The target is a redoxin domain-containing protein from Agaricales: MESLTGCGAPGIGVPGAFTTPCNAHLPGYIENYDKFKEKGVNEIYVFAVNDAFVMKAWKEKLAPNGTPIHFIADDKGAFVGSIGLIFDASGLLGGPRSKRFAIVTDGDKAVSVAVEEAPPNVTVTGAEAVLATL

The starting binder is a nanobody: QVQLVESGGGSAQPGGSLRLSCAVSGSGIEILLMGWFRQAPGKQRELVARILRLTGSINYADSVKGRFTISRDNGWNTVYLQSNSLKPEDSAVYYCNVFIIDEGEYLVREYWGQGTQVTVSS

The site centers on a hydrophobic patch formed by target Phe47, Ile72, Phe79 and Ile83. The binder covers it with Leu32 from CDR1, Leu52 from CDR2, and Phe99, Ile101 and Val108 from CDR3. Binder Tyr106 and Val108 form backbone hydrogen bonds with target Ala73, in a strand, while framework Arg72 makes a salt bridge to target Asp108.

Numbering is sequential along each chain rather than following an antibody scheme, and residues belong to the binder unless marked as the target's. All structures and binding changes here are computational predictions, not measurements. Each step mutates the best design so far.

## Step 1: Positions 32, 50 and 108

Leu32→Phe, Arg50→Leu and Val108→Thr, one in each CDR, are strongly disfavored by the calculation. No reliable complex emerges, so only the old contacts offer clues. Leu32 and Val108 both lie against target Phe47 and Phe79, and Arg50 hydrogen-bonds to the backbone of target Ser82. Crowding the patch, adding a hydroxyl to it or losing that bond could each contribute.

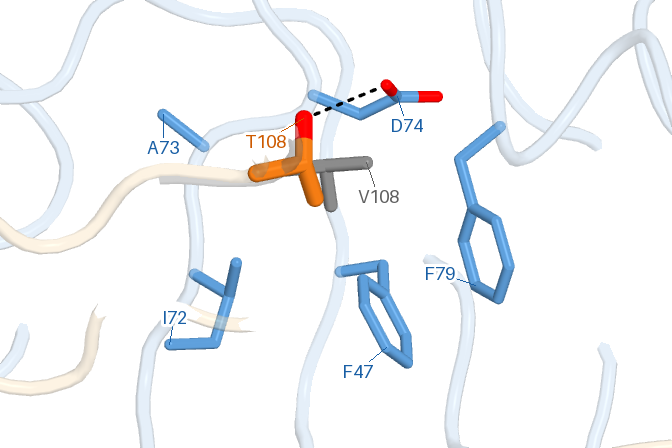
Val108→Thr near target Phe47 and Phe79, with the old side chain gray, the new one orange and target residues blue. Each close-up shows one of several predicted models, with close polar atoms joined by dashes; the text follows the consensus of the predictions, so the two can differ.

## Step 2: Position 55

Thr55→Tyr in CDR2 is predicted to be harmless but no help. The ring keeps threonine's contact with target Ile103 and also reaches target Ile83, while framework Trp76 parts from target Asp108. Gain and loss may cancel, and threonine stays.

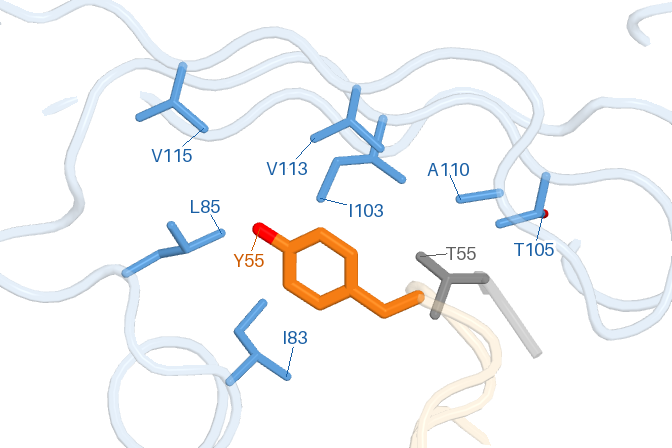
Thr55→Tyr beside target Ile83, Leu85 and Ile103.

## Step 3: Position 54

With Leu54→Phe in CDR2, computed binding is essentially unchanged. Leucine only grazes the surface, whereas phenylalanine settles against target Gly11, Phe47 and Thr105. There seems to be room for a larger hydrophobic group, but filling it earns nothing, so leucine remains.

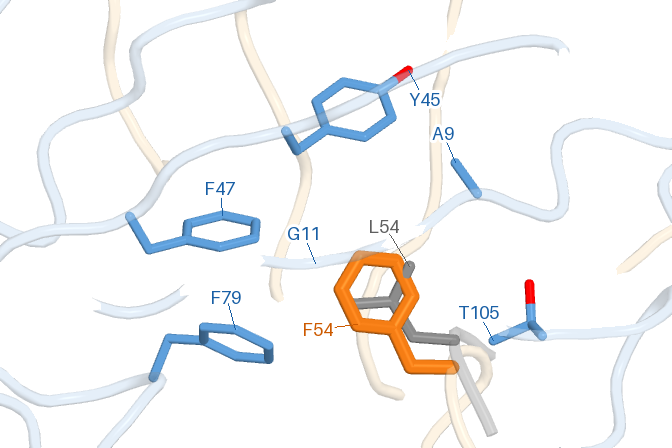
Leu54→Phe among target Gly11, Phe47 and Thr105.

## Step 4: Position 106

Tyr106→Val in CDR3 scores about level with the starting design and is not adopted. The ring's contacts with target Ala52, Lys56 and Phe71 disappear, but the backbone hydrogen bond to target Ala73 survives. This suggests that the position contributes mainly through its backbone, however well placed the ring looks.

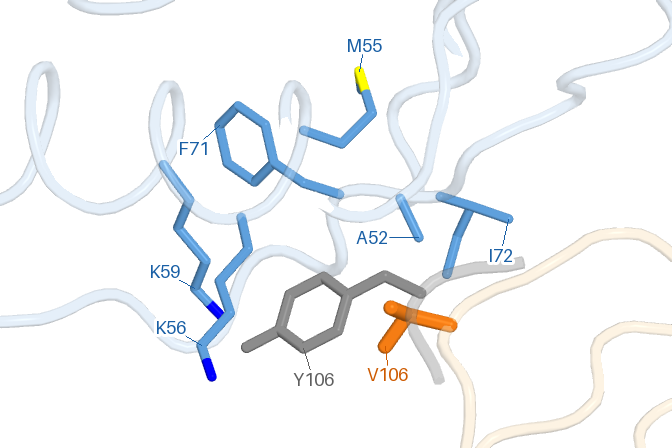
Tyr106→Val with target Ala52, Lys56 and Phe71.

## Step 5: Positions 54, 105 and 106

Leu54→Tyr, with Glu105→Val and Tyr106→Trp in CDR3, is expected to reduce affinity. Tyr54 rests on target Thr105 without phenylalanine's other contacts, perhaps because its hydroxyl suits the patch poorly. Position 105 still only skims target Ala52, and Trp106 keeps just the backbone bond to target Ala73. No single mutation can be blamed, and the starting design stands.

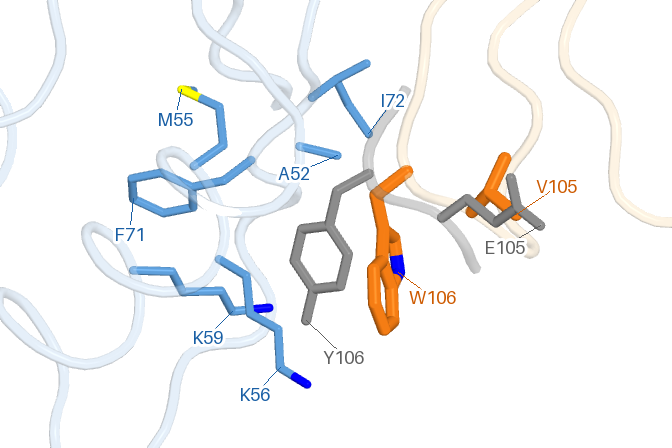
Tyr106→Trp and Glu105→Val near target Ala52, Lys56 and Phe71.

## Step 6: Positions 33, 103 and 106

Leu33→Ile in CDR1, with Glu103→Arg and Tyr106→Glu in CDR3, scores above the starting design, and all three are carried forward. Leu33 only brushes target Ser82 and Ile83, but isoleucine, branched closer to the backbone, meets target Phe79. Arg103 preserves the hydrogen bond to target Tyr45 while leaving target His70. Glu106 retains only its backbone bond, and Leu107 loses target Asp75. Better coverage of the hydrophobic patch is a plausible explanation, though no variant isolates it.

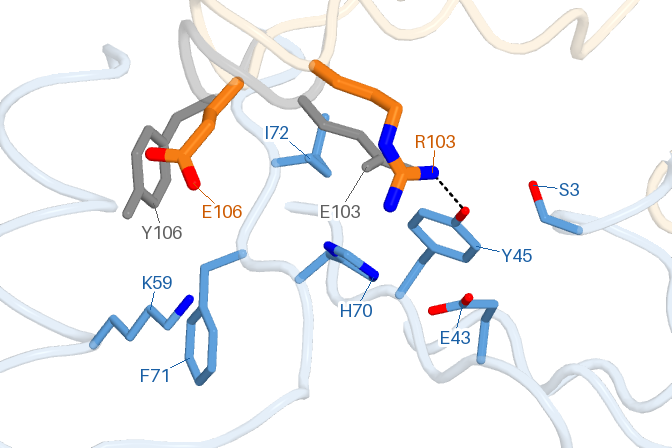
Tyr106→Glu and Glu103→Arg with target Glu43, Tyr45, Lys59 and His70.

## Step 7: Position 54

Computed binding goes down with Leu54→Gln. In the best design so far, Leu54 now leans on target Phe79. Glutamine gives this up for glancing contacts with neighbors such as target Gly11 and Thr105. An amide needs hydrogen-bond partners to replace water, and this largely nonpolar spot probably offers too few.

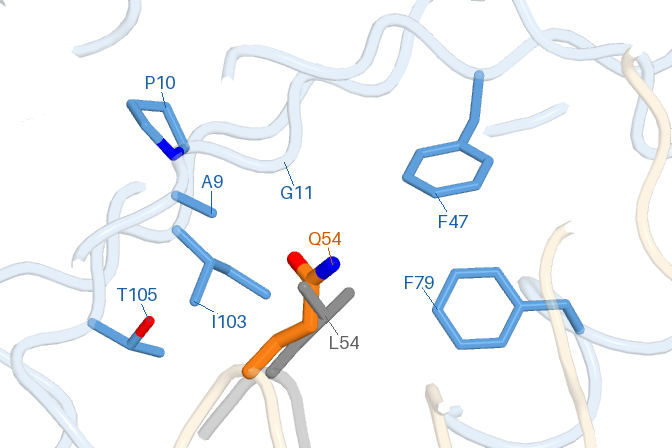
Leu54→Gln near target Gly11, Phe79 and Thr105.

## Step 8: Positions 50, 55 and 108

Arg50→His, Thr55→Leu and Val108→Tyr score far below the best design so far. The shorter histidine loses the bond to target Ser82. Leu55 trades target Ile103 and a backbone bond with target Ala110 for target Ile83. Tyr108 keeps target Ala73 and Phe79 and reaches target Ala78, but leaves target Phe47 and Asp74.

Ile33, Leu52 and Phe99 also lose hydrophobic contacts, suggesting a poorer fit across the core. Gains at the edge, including a salt bridge from Glu106 to target Lys59, do not compensate.

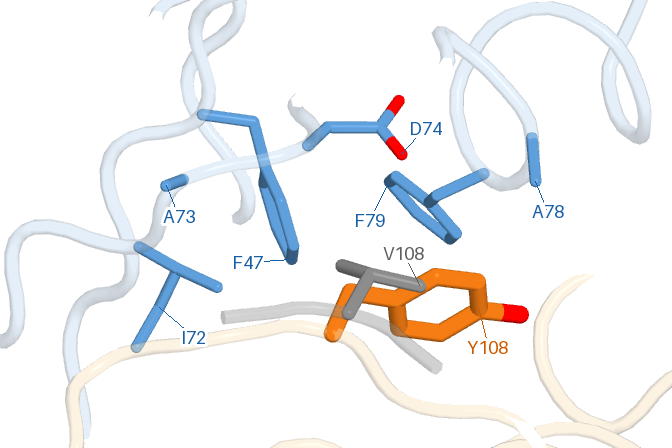
Val108→Tyr among target Phe47, Ala78 and Phe79.

## Step 9: Positions 54, 101 and 107

Leu54→Glu, with Ile101→Asp and Leu107→Pro in CDR3, is predicted to be very harmful. The binder can no longer be placed with confidence. Beforehand, Leu54 contacts target Phe79, and Ile101 sits against target Tyr45, Phe47 and Ile72. Burying carboxylates there is likely costly, and proline may distort the segment that pairs with target Ala73.

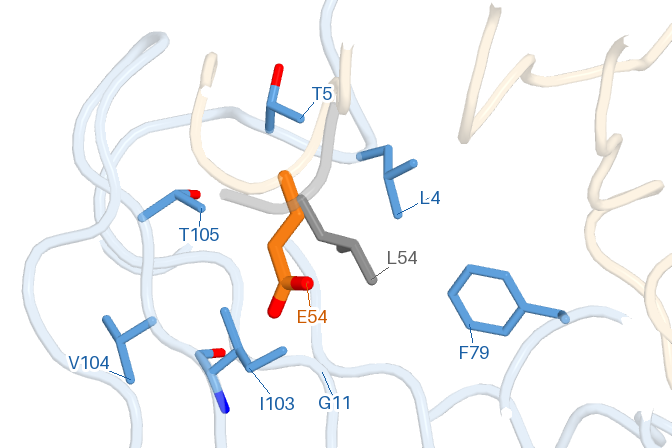
Leu54→Glu, laid onto the earlier design's pose, near target Gly11, Phe79 and Thr105.

## Step 10: Position 31

Ile31→Thr in CDR1 is favored by the calculation and is kept. Isoleucine makes only marginal contact with target Leu4, and threonine has no lasting partner. The gains appear elsewhere: Leu54 reaches target Gly11 and Phe47, and Val108 reaches target Ile72. A smaller, polar residue at the rim may let the core seat better, although its own contacts do not explain the result.

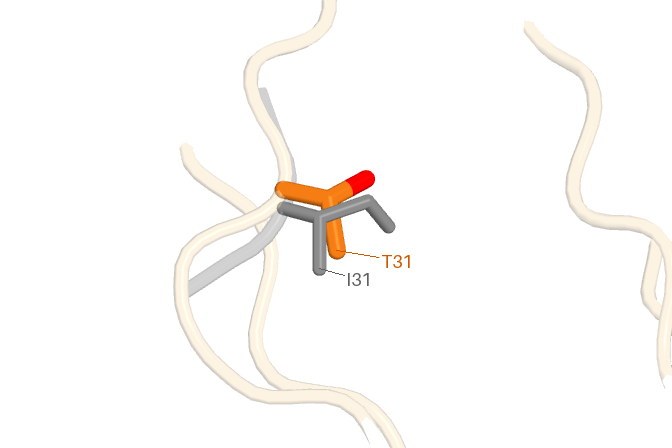
Ile31→Thr, with no target residue close enough to be drawn.

## Step 11: Positions 30 and 107

Glu30→Leu in CDR1 and Leu107→Ile in CDR3 are together expected to enhance affinity, and both join the best design so far. Glutamate hardly reaches target Tyr45, whereas leucine lays a nonpolar side chain against this aromatic residue. Position 107 contacts target Ala52 before and after, and Leu54 gains a backbone hydrogen bond to target Thr105. This step alone cannot divide the credit.

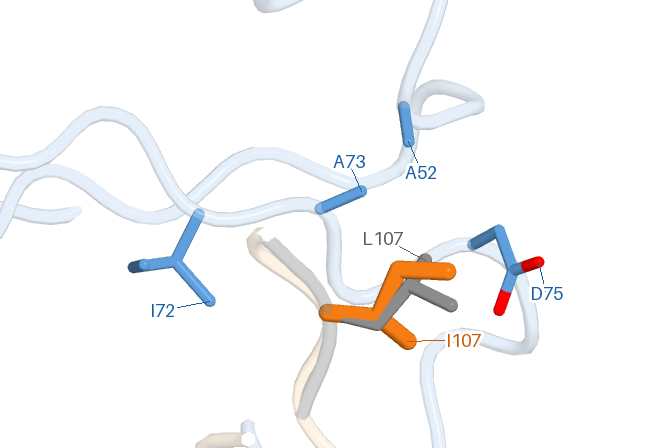
Leu107→Ile beside target Ala52, Ala73 and Asp75.

## Step 12: Position 53

Computed binding drops sharply with Arg53→Asn in CDR2. Neither side chain does much directly: arginine grazes target Thr105, and asparagine target Asp108. Next door, however, Leu54 loses target Gly11 and its bond to target Thr105, and Thr55 loses target Ile103. A new hydrogen bond from Arg72 to the backbone of target Asp108 does not make up the difference. Arg53 may hold the loop in the shape its neighbors need.

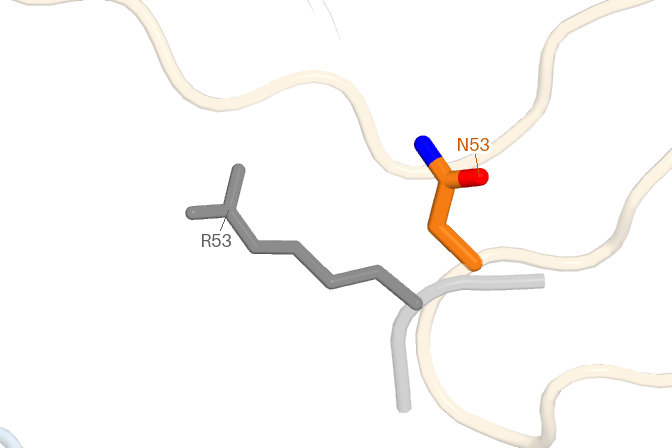
Arg53→Asn, with no target residue near enough to appear.

## Step 13: Positions 57, 99 and 107

The calculation strongly disfavors Ser57→Arg in CDR2 combined with Phe99→Val and Ile107→Thr. Phe99 spans target Ala78, Phe79 and Ser82, a helical surface that the small valine scarcely reaches. Position 107 switches from target Ala52 to target Ala73, and position 57 stays out of contact. Positions 54 and 55 suffer the same losses as in step 12, despite new contacts from Ile29 and Trp76. Removing the ring is a likely contributor.

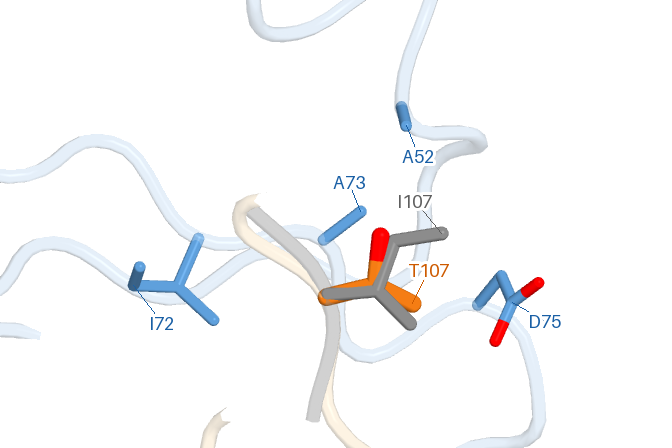
Ile107→Thr near target Ala52 and Ala73.

## Step 14: Positions 52, 107 and 108

Leu52→Ile, Ile107→Ala and Val108→Pro are expected to reduce affinity greatly, and no dependable binding arrangement is found. Proline lacks a backbone NH, so it could break the pairing of position 108 with target Ala73. The other mutations reshape the side chain facing target Ile83 and shorten the one facing target Ala52, which may add to the damage.

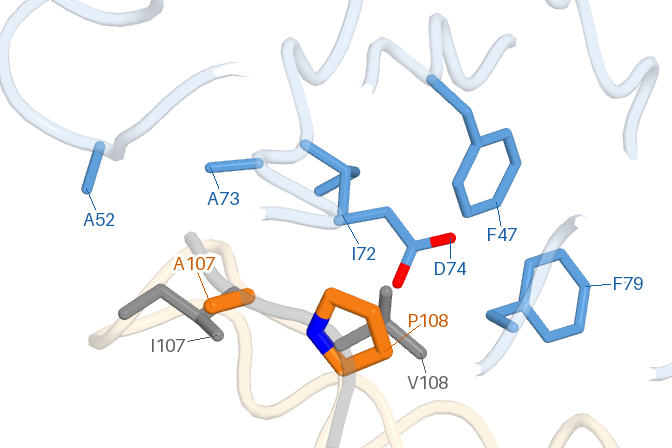
Val108→Pro and Ile107→Ala with target Phe47, Ala52, Ala73 and Phe79.

## Step 15: Positions 30, 55 and 109

Leu30→Pro, Thr55→Phe and Arg109→Thr score below the best design so far. Proline largely withdraws from target Tyr45, and threonine cannot keep the salt bridge between CDR3's Arg109 and target Asp75. Phe55 spreads over target Ile83, Leu85 and Ile103, but the backbone bonds to target Thr105 and Ala110 vanish, and Leu52 leaves target Ile83. The added hydrophobic contact apparently cannot repay these losses.

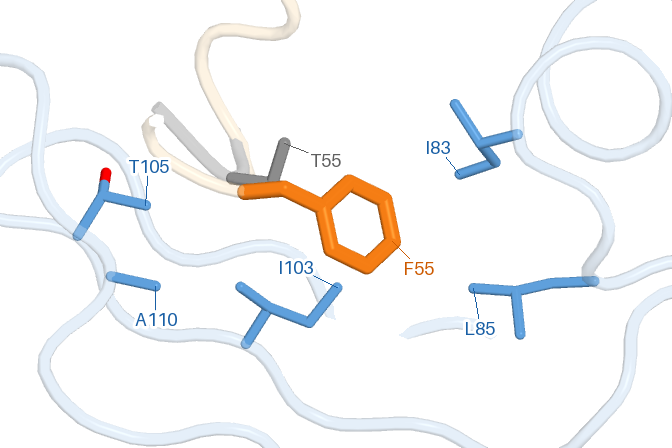
Thr55→Phe among target Ile83, Leu85, Ile103 and Ala110.

## Step 16: Positions 54, 103 and 106

Together, Leu54→Trp, Arg103→Lys and Glu106→Val are predicted to be harmful. Tryptophan extends to target Ala9 and Tyr45 but loses target Phe79, and its backbone bonds to target Ala110 instead of target Thr105. Lysine fails to keep arginine's hydrogen bond to target Tyr45, while Val106 still pairs with target Ala73. Since valine is tolerated in step 4, the other two mutations are the likelier causes.

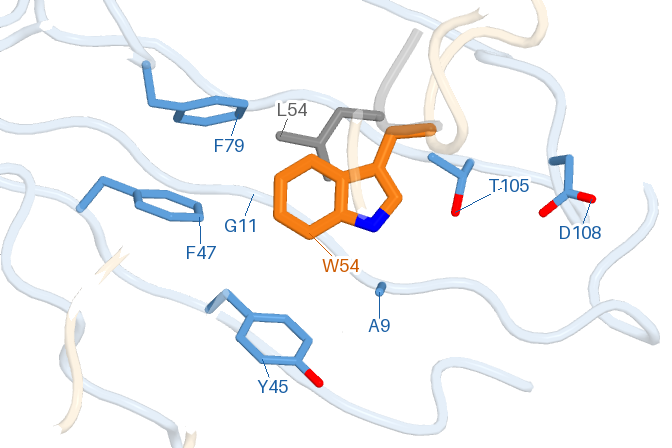
Leu54→Trp near target Ala9, Tyr45, Phe47 and Phe79.

## Step 17: Positions 30 and 99

Leu30→Ile with Phe99→Tyr lowers computed binding. The binder shifts, gaining contacts at the target's N-terminus, where Ile30 adds target Glu2 and Leu4. Meanwhile Tyr99 holds only target Ala78, and Leu32, Ile33 and Arg50 lose target Phe47, Phe79 and Ser82, respectively. Two conservative mutations seem to have exchanged central contacts for less useful peripheral ones.

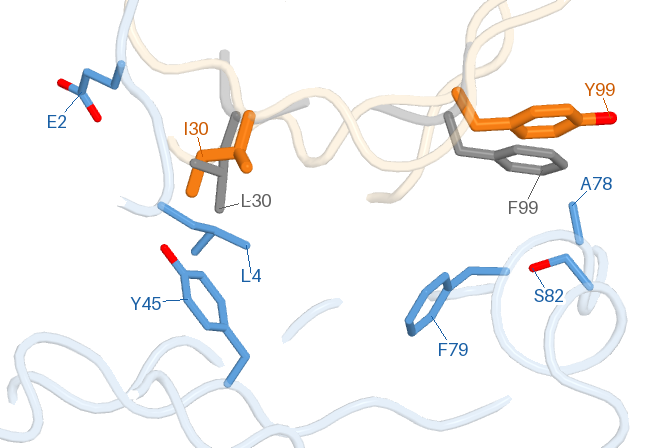
Leu30→Ile and Phe99→Tyr with target Glu2, Tyr45, Ala78 and Phe79.

## Step 18: Positions 107 and 110

Ile107→Leu and Glu110→Gly, both in CDR3, are disfavored by the calculation. Leucine keeps target Ala52 and adds target Ala73, while position 110 has no regular partner either way. Gly56 gains a backbone bond to target Asp108, but Leu54 loses target Gly11 and its bond to target Thr105, and Arg109 approaches the like-charged target Lys76. Glycine may loosen the loop, or isoleucine may better support its extended shape.

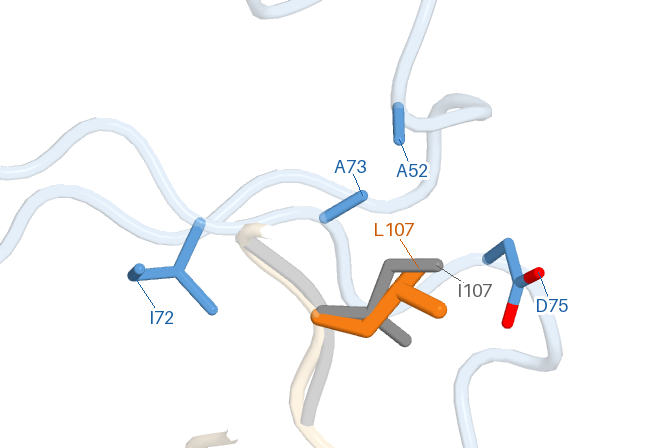
Ile107→Leu beside target Ala52 and Ala73.

## What this target wants

The overall best design comes from step 11 and scores far above the start, with a confidently predicted interface. It carries Glu30→Leu, Ile31→Thr, Leu33→Ile, Glu103→Arg, Tyr106→Glu and Leu107→Ile.

Its sequence is: QVQLVESGGGSAQPGGSLRLSCAVSGSGILTLIMGWFRQAPGKQRELVARILRLTGSINYADSVKGRFTISRDNGWNTVYLQSNSLKPEDSAVYYCNVFIIDRGEEIVREYWGQGTQVTVSS

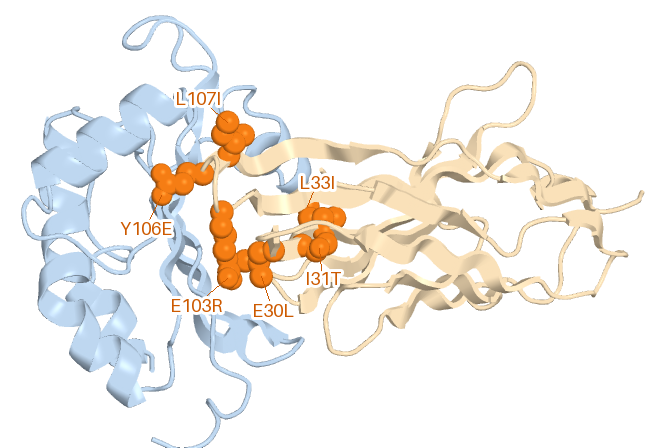
The final complex, with the target pale blue, the binder pale orange and side chains that differ from the start as orange spheres.

The predictions favor a closely fitted hydrophobic cover over target Phe47 and Phe79, supplied by Leu32, Ile33, Leu54, Phe99, Ile101 and Val108. Leu30 extends it to target Tyr45, Leu52 to target Ile83 and Ile107 to target Ala52. Apart from Phe99, these side chains are aliphatic, and aromatic replacements at positions 54 and 55 bring no computed gain.

Around that core, the predictions favor intact backbone hydrogen bonds, from positions 106 and 108 to target Ala73 and from positions 54 and 55 to target Thr105 and Ala110. Position 106 accepts quite different side chains. Arg50 and Arg103 add hydrogen bonds to target Ser82 and Tyr45, and Arg72 and Arg109 form salt bridges to target Asp108 and Asp75. Thr31 and Arg53 are preferred despite making little direct contact.

The clearest things to avoid, each seen alone, are glutamine at position 54 and asparagine at position 53. Combined mutations also argue, less directly, against polar or charged groups in the core, proline at positions 107 and 108, and replacing Phe99 or Arg50. Extra contacts at the rim are not predicted to make up for a poorly seated center.